A binder for this site on a nucleotidyltransferase domain-containing protein from a Candidatus Woesearchaeota archaeon has to reconcile two kinds of chemistry. Aliphatic and aromatic side chains, mostly on helices, lie among charged and polar groups, and covering the first means taking water from some of the second.

The target sequence is: MEGAIANANTEKNRVLQKLPGFVRKVVEDIKKNEKVVAIILFGSWTKGRVTPLSDIDLAVIIKEPDPKTEAEIGSMCSRMIDISLFHKLPVYIQHSILKDGIVLYLKKEDEDFYKEVVLKVIRNYLEMEWIYRKRLKEVFG

The starting binder is a nanobody of 115 residues: EVQLVESGGGLVQAGESLRLSCAASGSIRDYEYMGWYRQPPGKQREGVAAISSDGTAEYAESVKGRFAISKANAKNTVYLQMNSLRPEDTAVYYCKVFEYMDSYWGQGTQVTVSS

Predicted starting complex, target first:
Amino acid sequence: MEGAIANANTEKNRVLQKLPGFVRKVVEDIKKNEKVVAIILFGSWTKGRVTPLSDIDLAVIIKEPDPKTEAEIGSMCSRMIDISLFHKLPVYIQHSILKDGIVLYLKKEDEDFYKEVVLKVIRNYLEMEWIYRKRLKEVFG
Amino acid sequence: EVQLVESGGGLVQAGESLRLSCAASGSIRDYEYMGWYRQPPGKQREGVAAISSDGTAEYAESVKGRFAISKANAKNTVYLQMNSLRPEDTAVYYCKVFEYMDSYWGQGTQVTVSS
């Protein structure tokens, strides 16, 4: 367990070093919105399956979301960057992002809120696991 | 803020049927699942049935084939038809809505199945 965690951190550092500069610009633009709590990289980039054609998937955690904020953040996507509003994703995706994603930004004054989001998602995932288990059995069975 | 109100619980004999209803008092536009959980006496709360926003239903193995979940005209109401009831179905039944990050529980309704 300890060795696997150390290896995962080394892989995340390698991924962070490979991120194009335009991703950092988009992250800085998203951070300007005061309601943004965290920005998390997920998808192919976190799994080492990166090609020149790979899209960059960013999940954005927002405090007290409203339609104006959601539209503003969602409009910051581009041809190579997909932006997902974390609170609008299915629970199994939220869980995967928090488990395997790379946190690019976390607002210091919102760390307690972020921890509460993590706990909420874990609780919801465990409560819904019986649903997801049946769906996986249906697909593979 | 969403409030869930369950109704339809009661005392029935084994083999009989019962229909539970759950009405939401607020607007639920973007839910992932609505469903039913139950807590038998002295046991942990467990999932019973869930229906997605697109109408796909899932059931616990212990109730599959006997219970049917459905939703009514508005997306805010869900039903649980419970057929061929058994004493082991005795529990407090709770409605739950998964609105992605947020979830809401009802107050519960007692179902008692006598042998």
């Amino acid at each position: 367990m300890e060795g696997a965690i150390a290896n995962a951190n080394t892989e995340k550092n390698r991924v962070l070093q490979k991120l194009p500069g335009f991703v950092r610009k988009v992250v800085e633009d998203i951070k300007k919105n005061e309601k943004v709590v965290a920005i998390i990289l997920f998808g192919s980039w976190t799994k080492g399956r990166v090609t020149p054609l790979s899209d960059i998937d960013l999940a954005v955690i927002i405090k007290e979301p409203d339609p104006k904020t959601e539209a503003e953040i969602g409009s910051m996507c581009s041809r190579m960057i997909d932006i997902s509003l974390f609170h609008k994703l299915p629970v199994y995706i939220q869980h995967s992002i928090l488990k395997d994603g790379i946190v690019l930004y976390l607002k210091k004054e919102d760390e307690d809120f972020y921890k509460e989001v993590v706990l909420k998602v874990i609780r919801n995932y465990l409560e819904m696991e019986w649903i997801y288990r049946k769906r996986l059995k249906e697909v593979f069975g | 803020e969403v409030q869930l109100v369950e109704s339809g619980g009661g005392l029935v004999q084994a083999g009989e049927s019962l229909r539970l209803s759950c009405a939401a008092s607020g607007s639920i536009r973007d839910y992932e699942y609505m469903g039913w959980y139950r807590q038998p006496p002295g046991k942990q709360r467990e999932g019973v049935a869930a229906i997605s926003s697109d109408g796909t239903a899932e059931y616990a193995e212990s109730v599959k084939g006997r219970f049917a979940i459905s939703k009514a005209n508005a997306k805010n109401t869900v039903y649980l038809q419970m057929n061929s009831l058994r004493p082991e179905d005795t529990a407090v039944y709770y409605c739950k809505v998964f609105e992605y990050m947020d979830s809401y529980w009802g107050q519960g309704t007692q179902v008692t199945v006598s042998s």

Residues are numbered sequentially along each chain. All structures and changes in binding described here are computed, and none has been checked by experiment.

At the outset, binder E32 and Y33 in CDR1 lie against target M128, while A50 and E58 in CDR2 meet target I131. CDR3 reaches from target H87 to E127. Each variant is built on, and compared with, the best design so far, called the template.

The first variant combines S52W in CDR2 with F98Q in CDR3 and ranks better than the start. Serine only grazes target R135, whereas tryptophan lies against I131, Y132 and R135. Glutamine keeps the phenylalanine's contacts with target N124 and M128 and exchanges E127 for V91. Broader coverage may offset the loss of the polar bonds from binder Y33 and E58 to target R135, but neither mutation can be credited alone. Both enter the template.

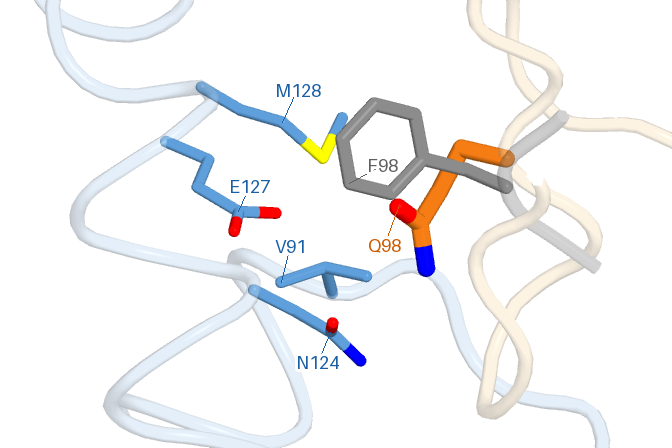
F98Q is shown with the old side chain in gray, the new one in orange, and target V91, N124, E127 and M128 in blue. In every panel, a dashed line is a polar contact in that particular model; the text goes by what most predictions agree on, which may be fewer bonds.

Y33F, A50P and Q98H together score far below the template. The variant cannot be placed reliably on the target. Before mutation, Y33 and A50 cover the hydrophobic patch of target M128, W130 and I131, and Q98 meets V91, N124 and M128. The missing hydroxyl, proline's constraint on the backbone or the new imidazole could each be responsible.

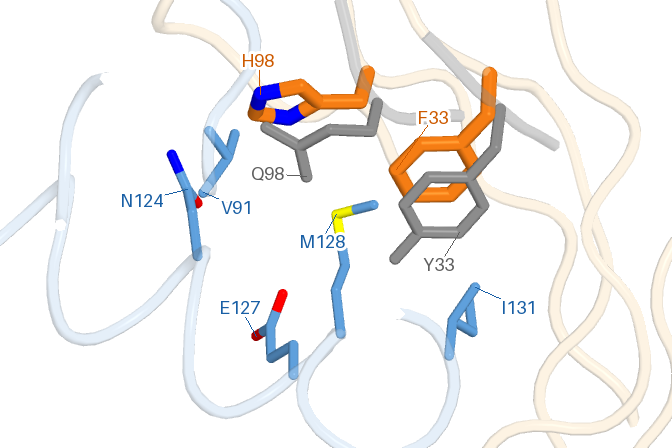
Q98H and Y33F appear with target V91, N124, E127, M128 and I131.

With D54S and Y59D in CDR2, predicted binding is essentially unchanged. Position 54 gives up a marginal contact with target R135. D59, replacing a tyrosine that skims target W130, forms a salt bridge and a backbone hydrogen bond with K134, and binder E58 regains its bridge to R135. Such ion pairs may barely repay the cost of shedding water. The template is kept.

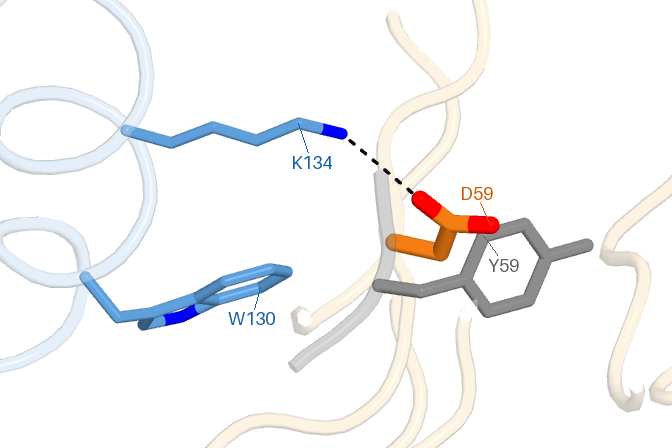
Y59D is drawn beside target W130 and K134.

The combination of W52L, Y100G and D102F is predicted to boost binding. Leucine retains target I131 and R135 but releases Y132. In CDR3, glycine removes a ring that rested on target K88 and L89, and position 102 trades a salt bridge with K120 for contact with H87. Binder Y59 and E61 also gain bonds to target K134. Glycine may let the loop settle differently, although the contributions cannot be separated. All three mutations are carried forward.

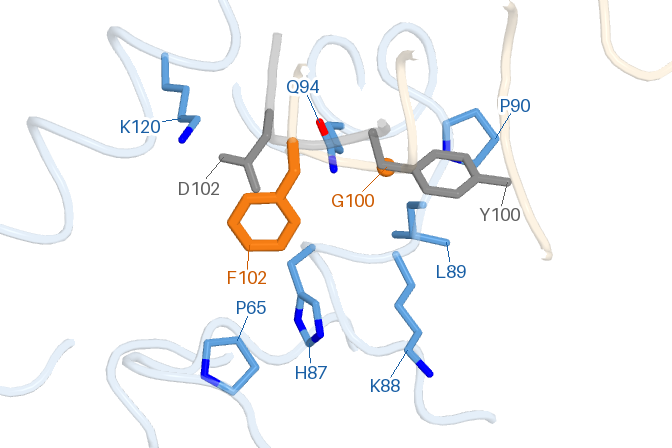
Y100G and D102F are shown among target residues including H87, K88, L89 and K120.

A variant bearing Y33K and Y59W is expected to be a much weaker binder. No dependable complex emerges. In the template, Y33 covers target M128 and I131, and the backbone of Y59 bonds to K134. A lysine charge plausibly suits that nonpolar patch poorly, though the bulky tryptophan may also contribute.

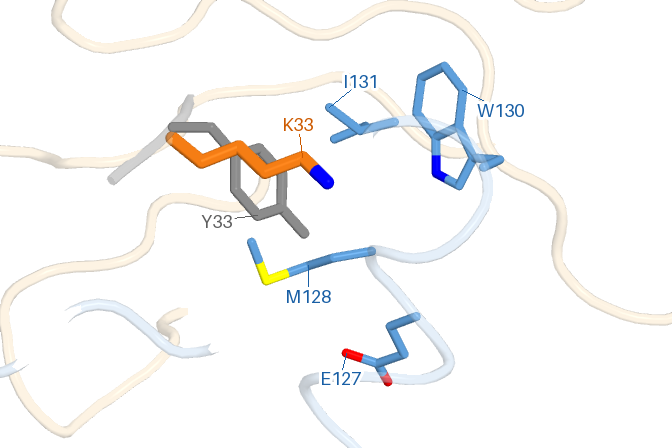
Y33K is overlaid on the template's pose near target E127, M128, W130 and I131.

E99S with S103H, both in CDR3, ranks far worse. The binding geometry becomes uncertain. E99 has only a glancing contact with target H87, while S103 hydrogen-bonds to N124. Histidine may not fit where the small hydroxyl does, or the glutamate may help to shape the loop.

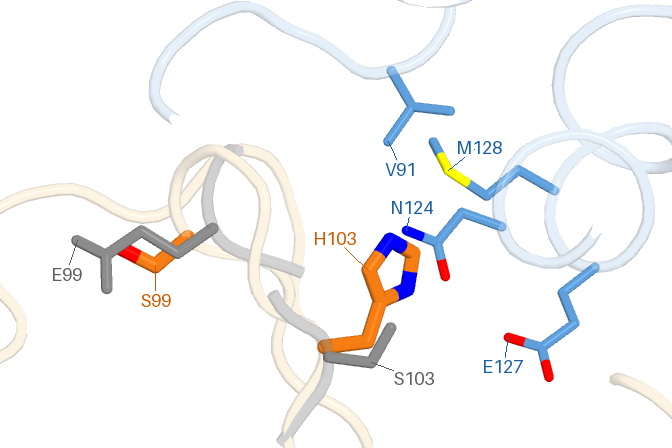
S103H and E99S are superimposed on the template's pose with target V91, N124, E127 and M128.

Q98T alone is predicted to diminish binding sharply. Glutamine rests against target V91, which the shorter, branched threonine hardly reaches. The effect spreads: binder L52 loses target I131, and binder M101 loses F86 and V121. This suggests that residue 98 helps to seat more of the interface than it touches.

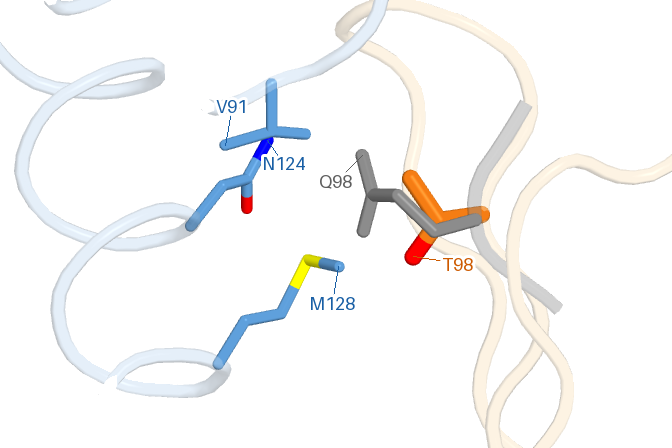
Q98T is seen with target V91, N124 and M128.

E58M in CDR2 scores far below the template. The glutamate lies against target I131 but also near the like charge of E138. Methionine would remove that repulsion and offer a nonpolar surface, yet the variant finds no well-defined position on the target. The contacts do not explain the loss.

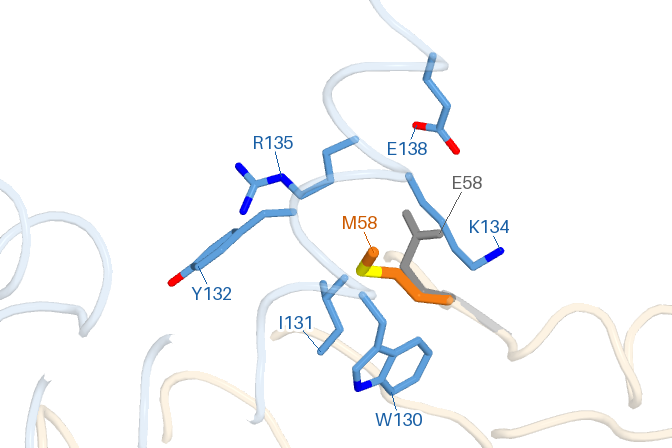
E58M is laid onto the template's pose among target residues including I131, K134, R135 and E138.

E58W, at the same position, ranks far worse. The indole lies against target W130 and K134 instead of I131. Meanwhile, binder framework residue Y37 loses its hydrogen bond to W130, E32 loses contact with target M128, and Y59 loses its bond to K134. The large ring seems to make its contacts at the expense of existing ones.

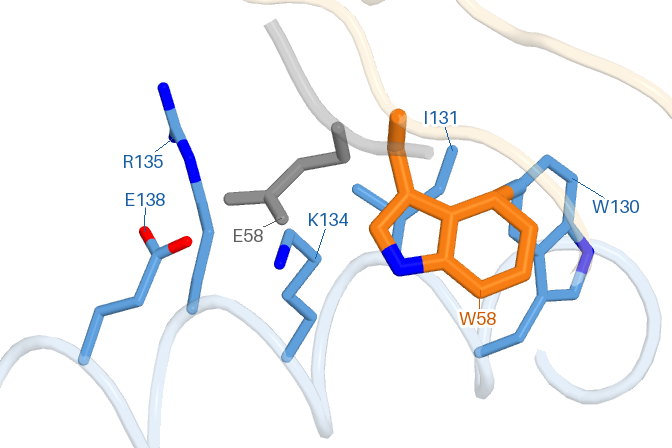
E58W appears with target W130, I131, K134, R135 and E138.

Pairing E32L with L52Y is expected to give a much weaker binder. The modelled complex is unreliable. In the template, E32 lies against target P90, V91 and M128 and hydrogen-bonds to Y132 and the V91 backbone, bonds that a leucine side chain cannot make. Tyrosine at 52, beside target I131 and R135, seems the less likely cause because tryptophan was accommodated there earlier.

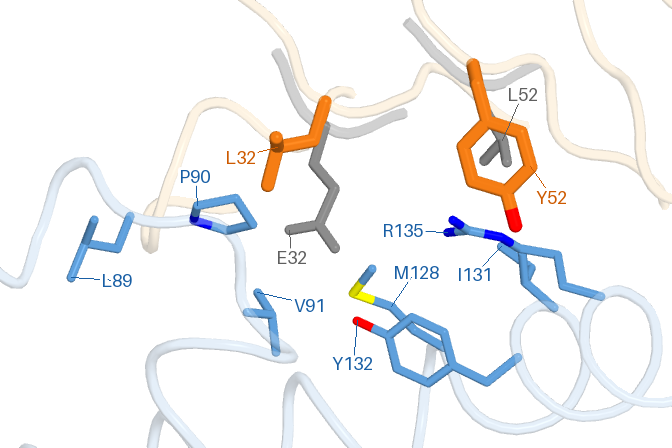
E32L and L52Y are overlaid on the template's pose with target residues including P90, V91, I131, Y132 and R135.

The charge reversal E58R is predicted to diminish binding greatly. In principle, arginine could pair with target E138, but no credible docking results. Nearby target K134 and R135 might repel it, yet that would not account for the neutral replacements. Glutamate apparently supplies something beyond its contact with I131, perhaps a match to those positive neighbors.

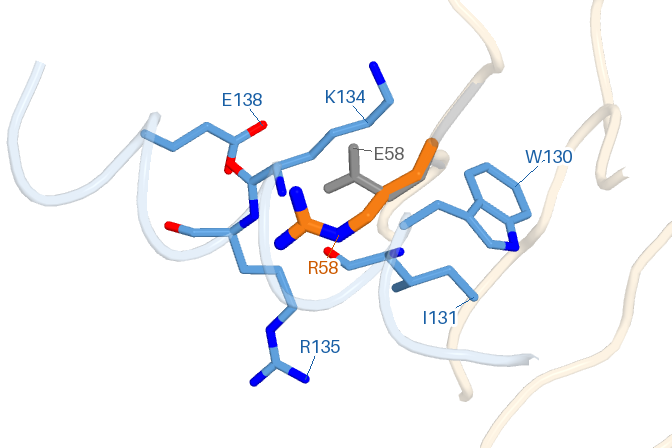
E58R is set on the template's pose beside target W130, I131, K134, R135 and E138.

G100S with S103A ranks far worse than the template. Where glycine only brushes the target, S100 hydrogen-bonds to Q94 and the backbones of H87 and L89. However, A103 cannot keep the bond to target N124, binder M101 loses its backbone bond to H87, and binder Y59 and E61 release K134. The new hydrogen bonds may come at the cost of a better loop arrangement.

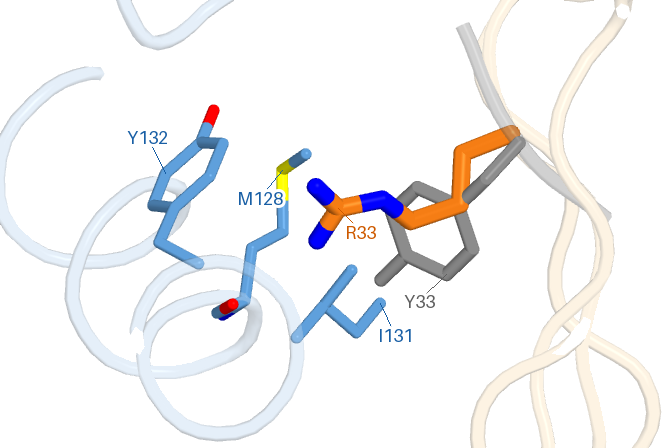
Y33R is overlaid on the template's pose beside target M128, I131 and Y132.

That view belongs with the variant Y33R plus G100L, tried just before G100S with S103A on the same template, which scores far below it. Its placement is uncertain. Arginine brings a charge to the spot where Y33 covers target M128 and I131, echoing Y33K, and leucine adds bulk where glycine passes close to target H87, K88 and L89. Either could be the cause.

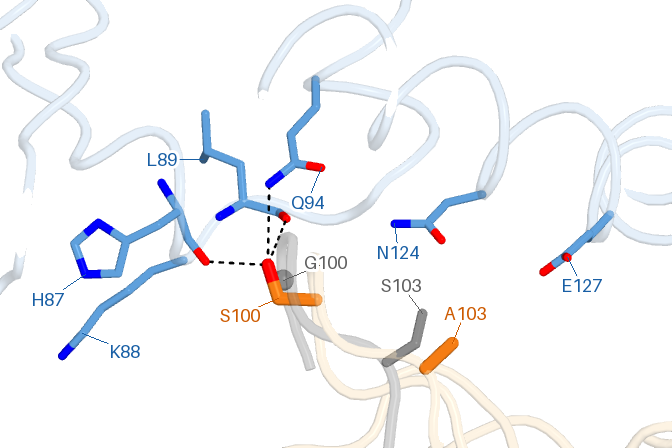
G100S and S103A are shown with target H87, K88, L89, Q94, N124 and E127.

Y33F, Y59D and M101Y together are expected to make a far weaker binder. F33 still covers target M128 and I131, and D59 adds a salt bridge to K134 as binder E61 loses its own. Y101 keeps the methionine's neighbors and adds target Q94, but gives up the backbone hydrogen bond with H87. The ring may displace the loop, although these modest contact changes do not clearly explain so large a drop.

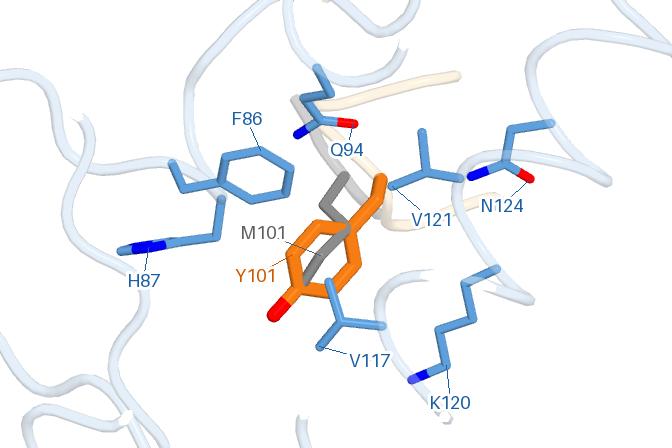
M101Y is drawn among target F86, H87, Q94, V117, K120, V121 and N124.

Q98Y scores far below the template. The glutamine it replaces touches target V91, and the variant has no trustworthy bound structure. Ring size alone is a doubtful explanation, since the starting design holds phenylalanine here. The added hydroxyl or the altered CDR3 around it may matter.

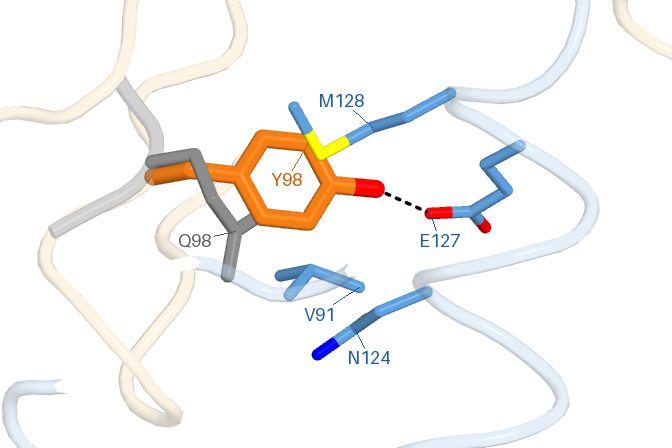
Q98Y is shown beside target V91, N124, E127 and M128.

A50L combined with K96E ranks far worse. No convincing complex is obtained. A50 sits against target W130 and I131, where leucine may lack room, and K96 forms a salt bridge with target E127, which a glutamate would be expected to repel. The pairing leaves their shares unresolved.

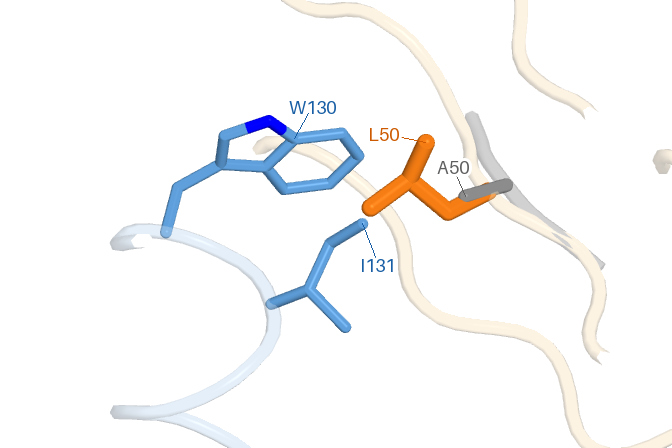
A50L is superimposed on the template's pose next to target W130 and I131.

M101L in CDR3 is predicted to boost binding. Leucine preserves the backbone hydrogen bonds to target H87 and N124 and the contacts with H87, V117 and K120, while exchanging F86 and V121 for Q94. Binder E32 also settles against target Y132. A less flexible side chain may cost less to hold in place. Binder Y59 and E61 lose their bonds to K134, so similar losses probably do not explain earlier setbacks by themselves. The mutation is retained.

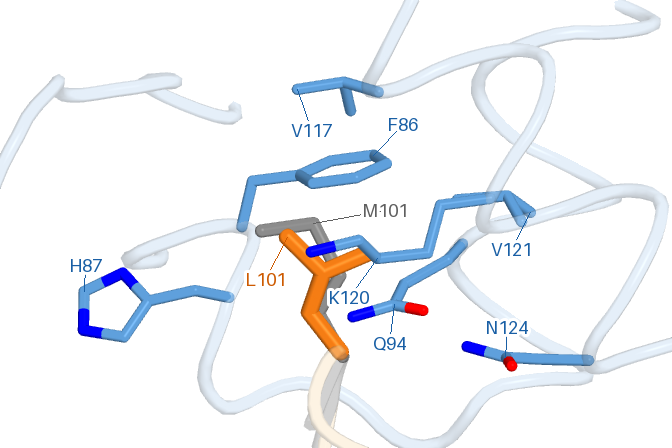
M101L appears among target F86, H87, Q94, V117, K120, V121 and N124.

This variant is the best design overall. It carries S52L, F98Q, Y100G, M101L and D102F, ranks far better than the start, and has a confidently predicted interface.

Its sequence is: EVQLVESGGGLVQAGESLRLSCAASGSIRDYEYMGWYRQPPGKQREGVAAILSDGTAEYAESVKGRFAISKANAKNTVYLQMNSLRPEDTAVYYCKVQEGLFSYWGQGTQVTVSS

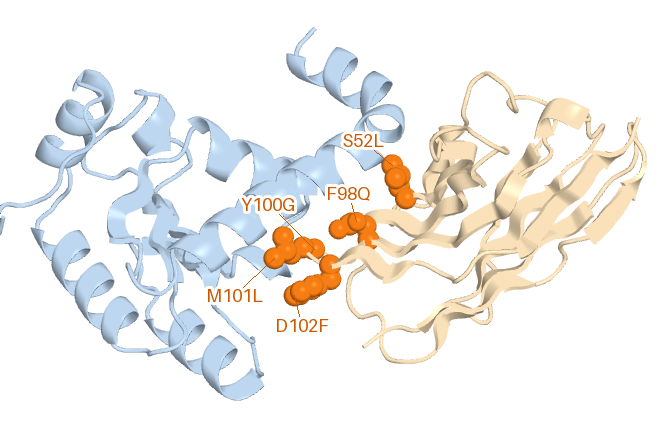
The whole final complex is shown with the target in pale blue, the binder in pale orange, and side chains that differ from the start as orange spheres.

The predictions favor a binder that covers target M128, W130 and I131 with nonpolar surface, supplied by Y33, a small A50 and L52. Around this patch they favor matched polar partners: binder E32 for target Y132 and the V91 backbone, Y37 for W130, K96 for E127, and S103 for N124. Most of these assignments rest on contacts or combined mutations, as does the preference for glycine at 100 and phenylalanine at 102 near target H87.

Single mutations give firmer support to glutamate at binder position 58, glutamine at 98, and leucine at 101 with its backbone bonded to target H87 and N124. Extra bonds to target K134 appear to offer little. The predictions argue against replacing E58 merely to relieve a like charge and, more tentatively, against a positive charge at 33, added bulk at 50, or any new contact that displaces the backbone hydrogen bonds of CDR3.